Side-chain substitutions in a minibinder against a DUF2958 domain-containing protein

The target is a DUF2958 domain-containing protein.

Target sequence: MKLLTKELEAKLPPLYSQDGRGDEAIALVKFFTPDSSWTWYATEYDAKERIFFGLVDGFEMELGYFSLDELQSIKGSLGLSVERDIYFSPTKLSTLMQRNTL

Starting binder: SPLDFFSPEELAEIRRLARVFSEKSNRPGYTEEREVLRAARRKARDKAMVTGSEEALEAYRALRAELAQ

Predicted complex (target, then binder):
């Protein structure tokens, strides 16, 4: 599946455009591994470097950068690619950080 | 230093990205020095995820701890 559509790219603000919001910044897109336990939530995107900023829930949960190119290359434990959650609604980072992965 | 994990070529790219991104941010905690740690953390995380390297995971966790200070 296509991870970053033209519509989503147009909606994602540039890096640090949400700097004044802190944890109130809005994640607009969620990516996940269907056959692992990794999840990425993007609040911002830099098209030149192809790098997102957002919440990474992988080895541990962190606010940081992640690469579109890396996401496109990932294969999980069953050989499945990263998917975009098409049912994800815009959500504050503070809300996402309070959720525990079950 | 957890930056010792990286080759000179990797460090050069980490520092390039840190300079690019530090110039875009107005936040006090987003200095060039801390952006180096953030870019390094991403690269260590990516390498640990892709390769399963224990050394990369240790570097990632050390960088994460340094950023928490």
């Amino acid at each position: 599946m296509k991870l970053l559509t033209k519509e989503l790219e147009a909606k994602l603000p540039p890096l640090y455009s949400q700097d004044g919001r802190g944890d109130e910044a809005i994640a607009l897109v969620k990516f996940f591994t269907p056959d692992s336990s990794w999840t990425w939530y993007a609040t911002e995107y830099d098209a030149k470097e192809r790098i997102f900023f957002g919440l990474v829930d992988g080895f541990e949960m962190e606010l940081g950068y992640f690469s579109l190119d890396e996401l496109q290359s990932i294969k999980g434990s069953l050989g499945l690619s990263v998917e975009r959650d098409i049912y994800f609604s815009p959500t504050k980072l503070s809300t996402l950080m309070q959720r525990n992965t079950l | 230093s957890p930056l010792d994990f990286f080759s000179p070529e990797e460090l050069a790219e980490i520092r390039r990205l840190a300079r690019v991104f530090s110039e875009k941010s107005n936040r006090p905690g987003y200095t060039e020095e801390r952006e180096v740690l953030r870019a390094a953390r991403r690269k260590a995380r990516d390498k640990a995820m892709v390769t399963g390297s224990e050394e990369a995971l240790e570097a990632y966790r050390a960088l994460r701890a340094e950023l928490a200070q």

All structures and outcomes here are computed predictions, and none has been measured in a laboratory.

Round 1. The binder substitution D46P, in helix 2, is strongly disfavored by the calculation. The aspartate lies against the target's E70, an awkward pairing of negative charges, but the proline variant cannot be placed reliably on the target at all. Proline lacks a backbone NH and probably disrupts the helix.

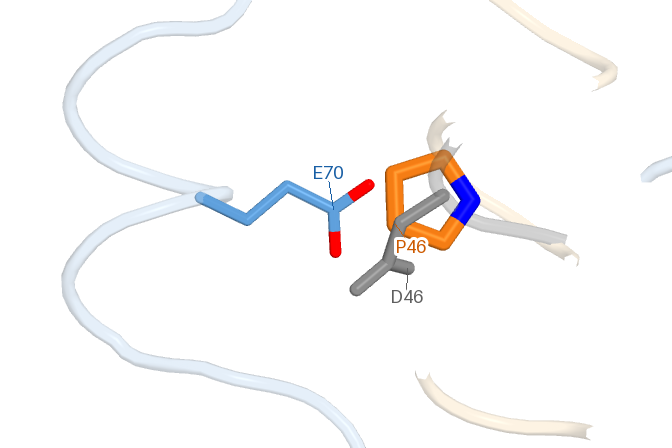
D46P laid onto the earlier pose beside target E70, with the old side chain gray, the new one orange and the target blue. These views use one predicted model apiece and draw its polar contacts as dashes; only those that persist from model to model count as bonds in the text.

Round 2. S25P, in helix 1, underperforms in silico. Serine rests against the target's Y16, whereas proline makes no lasting contact. The following binder loop also changes its contacts, with Y30 leaving Y16 and R27 meeting it instead, which suggests that proline disturbs the end of the helix.

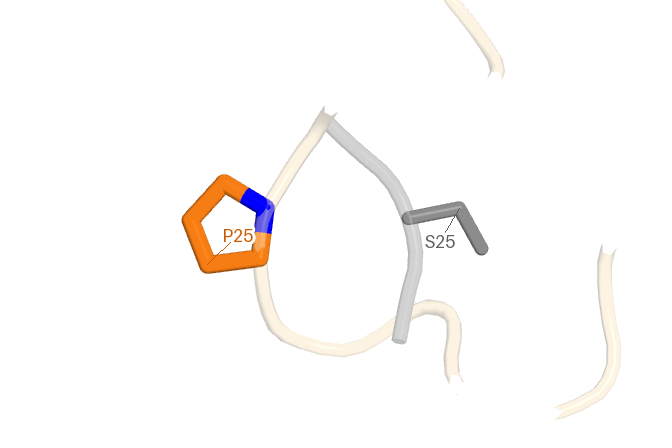
S25P, with the old binder laid onto the new pose.

Round 3. R41N and R42L in helix 2, together with R61N in helix 3, leave predicted affinity about level and are not kept. N41 gives up a salt bridge to target E62 and a hydrogen bond to the L63 backbone, while binder positions 61 and 64 lose their bridges to target E60. Leucine preserves the packing against target Y65 and F66. It may offset those losses, but the effects cannot be separated.

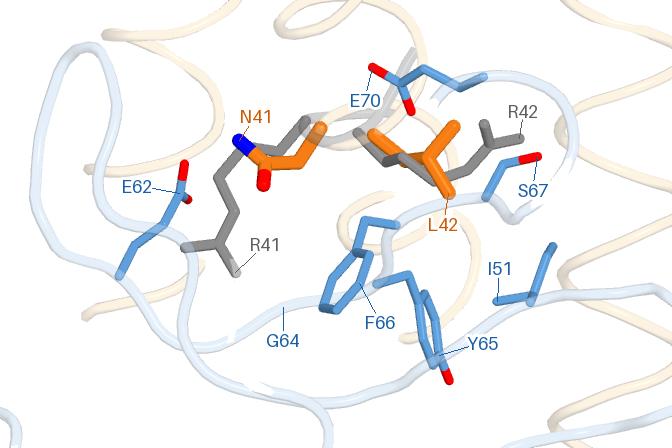
R42L and R41N, with target residues including E62, Y65 and F66.

Round 4. With R41F, the design falls far behind in the prediction. Arginine engages target E62 and the L63 backbone, while the variant yields no dependable arrangement to inspect. Since the previous round tolerates losing those bonds, a bulky nonpolar ring at this polar spot may be the larger problem.

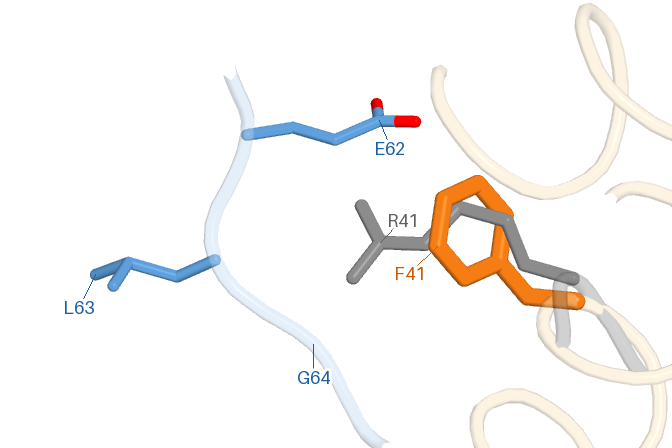
R41F beside target E62, L63 and G64.

Round 5. F21D, in helix 1, sharply decreases predicted affinity. Phenylalanine nestles among target L15, Y16, E49, I51 and Y65; aspartate offers only a hydrogen bond to Y16. Nearby, binder K24 loses its salt bridge to the target's D46. A short, negative side chain seems poorly suited to a hydrophobic patch with an acidic rim.

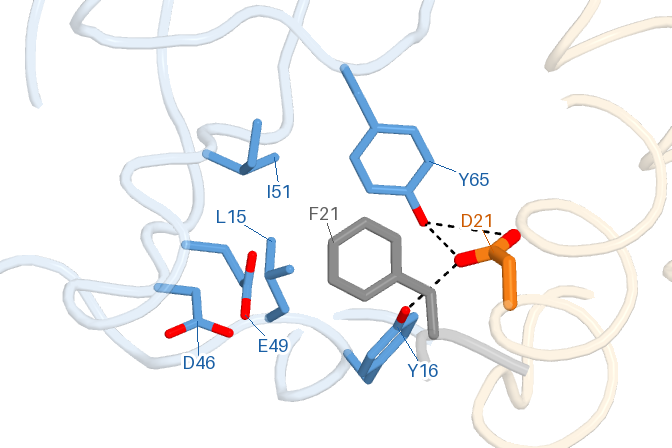
F21D among target L15, Y16, D46, E49, I51 and Y65.

Round 6. F21Y is heavily disfavored by the calculation. Tyrosine adds only a hydroxyl to the well-packed ring, yet the binder's placement becomes uncertain. The patch around target L15 and I51 may lack room or a partner for that group, though there are no new contacts to confirm this.

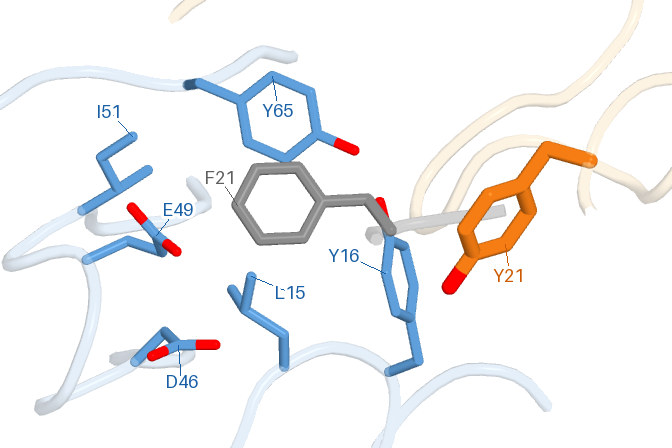
F21Y laid onto the earlier pose, near target L15, Y16, I51 and Y65.

Round 7. Combining R41A in helix 2 with Y60W and R64K in helix 3 greatly lowers predicted affinity. Alanine loses contact with target E62, tryptophan retains tyrosine's partners and adds E60, and lysine pairs with E62 in place of E60 and the M61 backbone. The binder shifts, and its M49 and R61 lose target F59 and E60, respectively. No single substitution can be blamed.

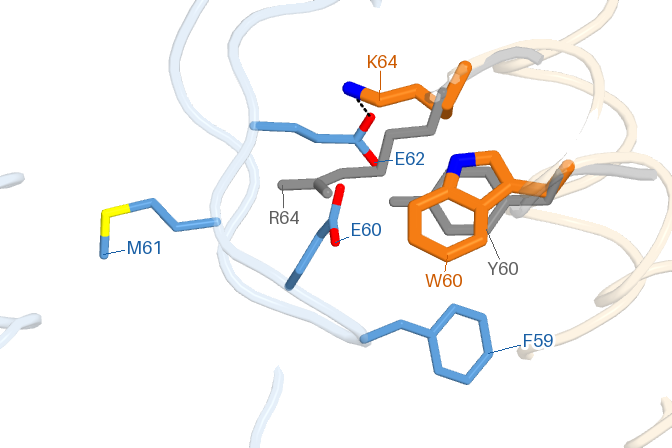
Y60W and R64K with target F59, E60, M61 and E62.

Round 8. R42M, in helix 2, outperforms the starting design in silico and gives the best design so far. Methionine holds on to target Y65 and F66 and also reaches I51, although binder F21 slips off target E49. A flexible, uncharged chain plausibly suits these hydrophobic residues better than arginine does.

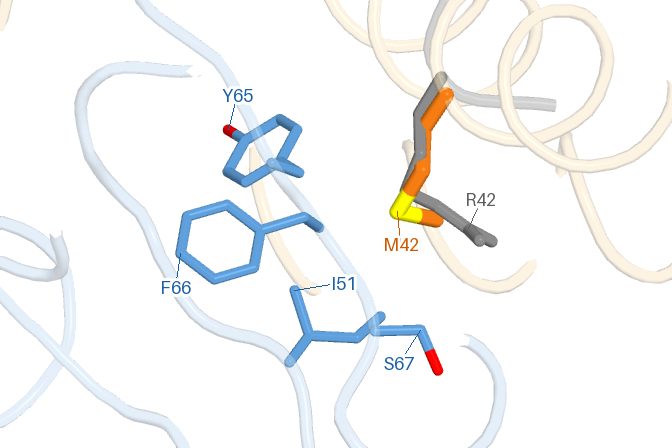
R42M with target I51, Y65, F66 and S67.

Round 9. Adding R41K increases predicted affinity, and the substitution is carried forward. Like arginine, lysine lies against target E62, forms a salt bridge with it and hydrogen bonds to the L63 backbone. Binder R64 loses a bridge to E62, so the contacts do not explain the gain.

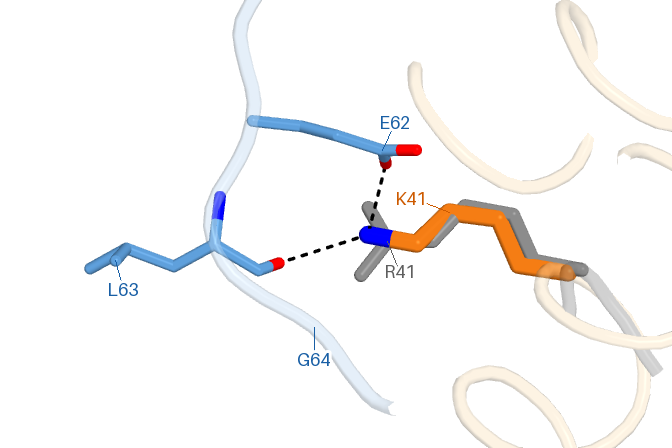
R41K beside target E62, L63 and G64.

Round 10. D46H, in the binder's helix 2, comes out ahead in the prediction and is kept. Histidine still touches target E70 and extends to I74. Binder K43 now pairs with E70, and binder R64 regains its bridge to target E62 while releasing the M61 backbone. Relief of the repulsion between aspartate and E70 is a likely contributor, achieved here without proline's backbone constraint.

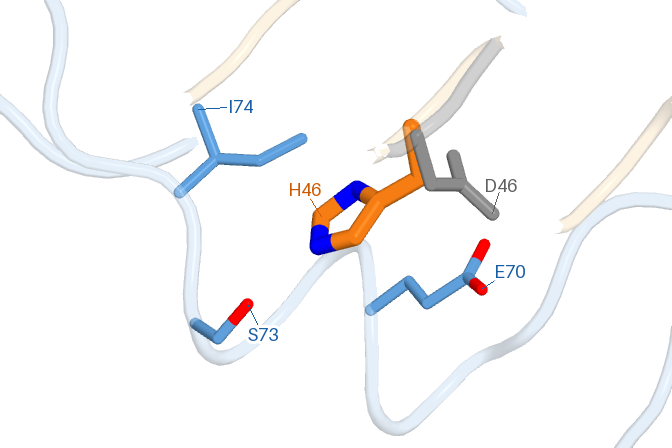
D46H with target E70, S73 and I74.

Round 11. R45I, in helix 2, underperforms the best design so far in silico. Arginine lies across target W38, V56 and F59 while bonding to E62 and the Y65 backbone. Isoleucine retains only W38 and F59, and binder M49 also loses F59. The site appears to reward both length and a charged tip.

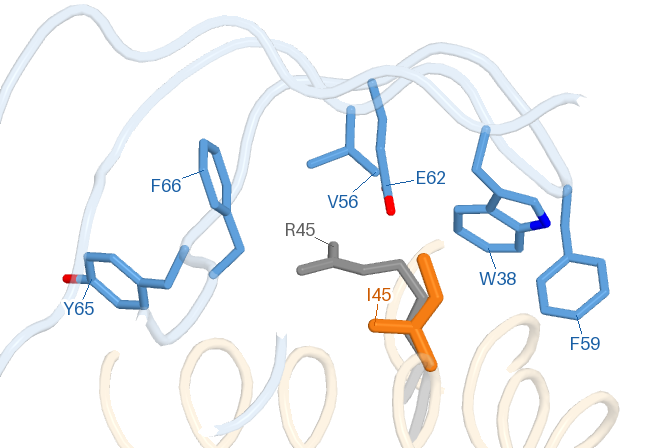
R45I with target W38, V56, F59, E62, Y65 and F66.

Round 12. A48I and M49D in helix 2, plus R64N in helix 3, are strongly disfavored by the calculation. Isoleucine meets target F59 as alanine does, but aspartate loses methionine's contacts with W38, W40 and F59, keeping just I74. Asparagine replaces salt bridges to target E60 and E62 with a hydrogen bond to E60. A charge facing the aromatic cluster is a plausible cause, though it is not tested alone.

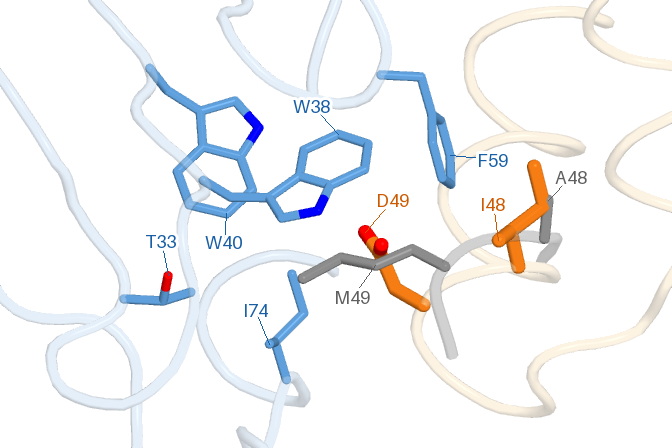
M49D and A48I with target T33, W38, W40, F59 and I74.

Round 13. L57K, in helix 3, makes little difference to the prediction, so leucine stays. Both side chains touch target F59, and the hydrocarbon stretch of lysine presumably stands in for leucine.

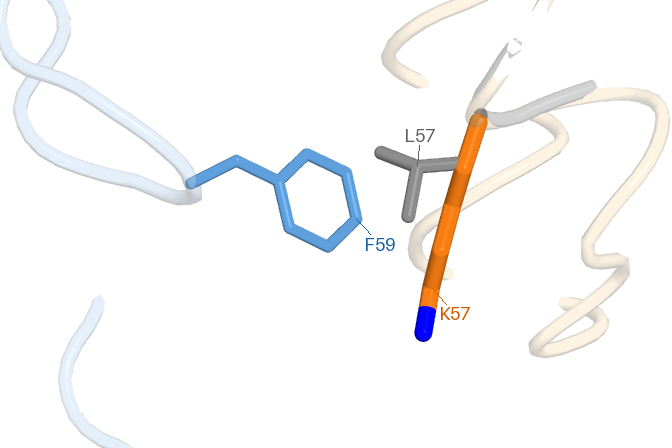
L57K beside target F59.

Round 14. After K24R in helix 1, predicted affinity is essentially unchanged, and lysine remains. Arginine preserves the salt bridge to target D46 but leaves Y16 and approaches the positive K48. New contacts elsewhere, including binder Y30 against target D19, may balance this.

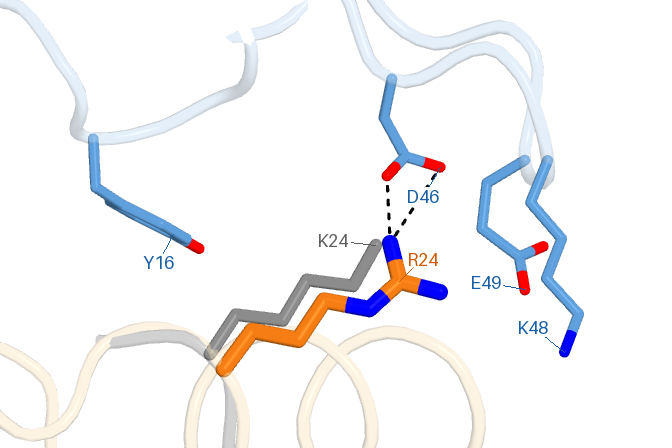
K24R with target Y16, D46, K48 and E49.

Round 15. S25M performs on a par with the best design so far in silico and is set aside. Methionine leans on target Y16 just as serine does, finding no further partner. This tolerance supports a backbone explanation for proline's effect in round 2.

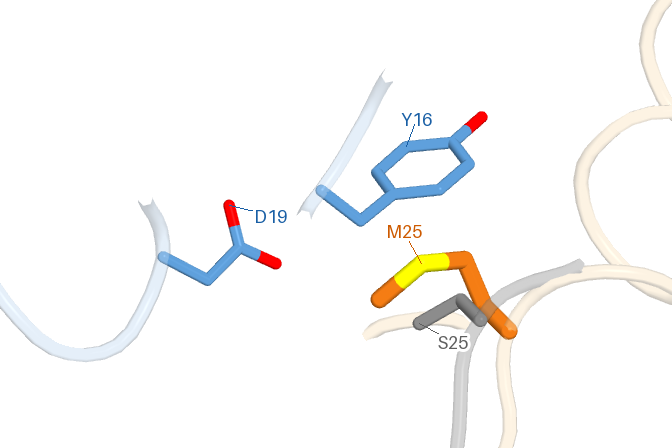
S25M near target Y16 and D19.

Round 16. N26G in the loop, with E35Q and A39F in helix 2, is favored by the calculation, and all three are carried forward. Position 26 has no stable target contact before or after. Glutamine keeps glutamate's hydrogen bonds to target Y16 and Y65 and adds packing against Y65. Where alanine only grazes Y65, phenylalanine covers both it and I51. Binder M42 gains target S67 and E70, while helix 1 sheds some packing. Fuller coverage around Y65 may explain the result, but the credit belongs to the group.

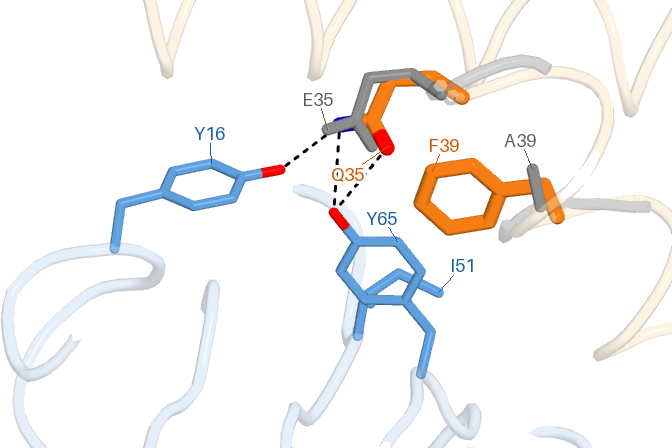
E35Q and A39F with target Y16, I51 and Y65.

Round 17. S22A and E23K in helix 1, along with the reversal K41R, leave the prediction much the same and are not adopted. Positions 22 and 23 have no persistent target partner in either form. Arginine keeps the bridge to target E62 and restores a bond to the L63 backbone that lysine by now lacks. Lysine's earlier advantage may therefore depend on its surroundings.

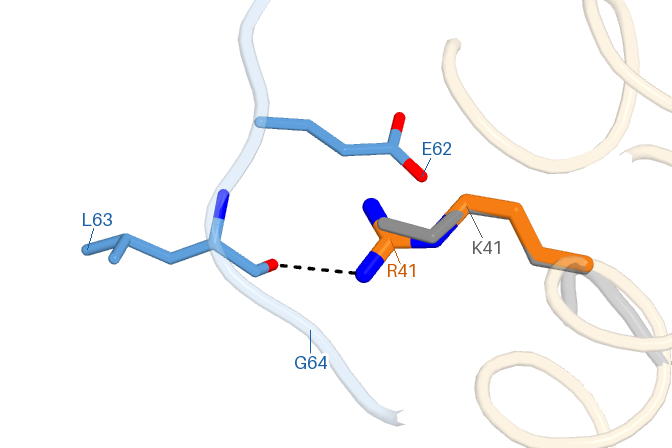
K41R beside target E62, L63 and G64.

Round 18. With Y60H in helix 3, predicted affinity holds roughly steady, and tyrosine is retained. Histidine maintains the hydrogen bond to target E62 but loses the packing against E62 and F59, and binder M49 also leaves F59. Some of the packing around F59 thus seems dispensable.

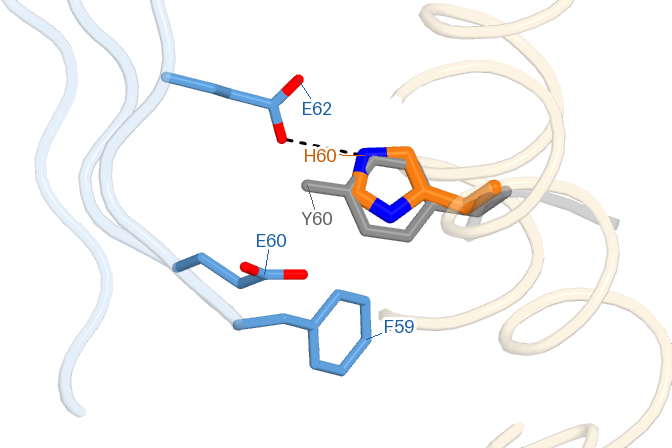
Y60H with target F59, E60 and E62.

The best design overall comes from round 16. It carries N26G, E35Q, A39F, R41K, R42M and D46H, comes out far ahead of the start in the prediction, and has a confidently modelled interface.

Final binder: SPLDFFSPEELAEIRRLARVFSEKSGRPGYTEERQVLRFAKMKARHKAMVTGSEEALEAYRALRAELAQ

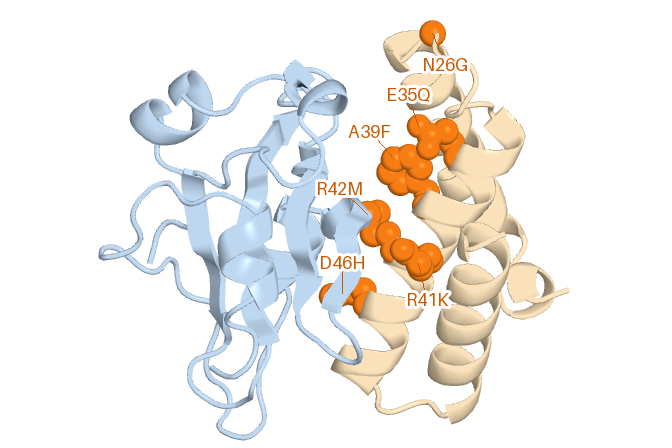
The final complex, with the target pale blue, the binder pale orange and the side chains that differ from the start as orange spheres.

Against this target, the predictions favor nonpolar coverage of two patches. Binder F21, M42 and probably F39 cover the surface formed by target L15, Y16, I51, Y65 and F66, with binder Q35 hydrogen bonding to the tyrosines. Binder M49 meets target W38, W40, F59 and I74, although its importance is inferred from a combined change.

Around these patches, the predictions favor arginine at binder position 45, lysine or arginine at 41 facing target E62, and histidine over aspartate at 46 beside target E70. Binder positions 24, 25, 57 and 60 allow some variation. The calculations argue against proline at helical positions 25 and 46, aspartate or even tyrosine at 21, phenylalanine at 41, isoleucine at 45 and, less certainly, a negative charge at 49.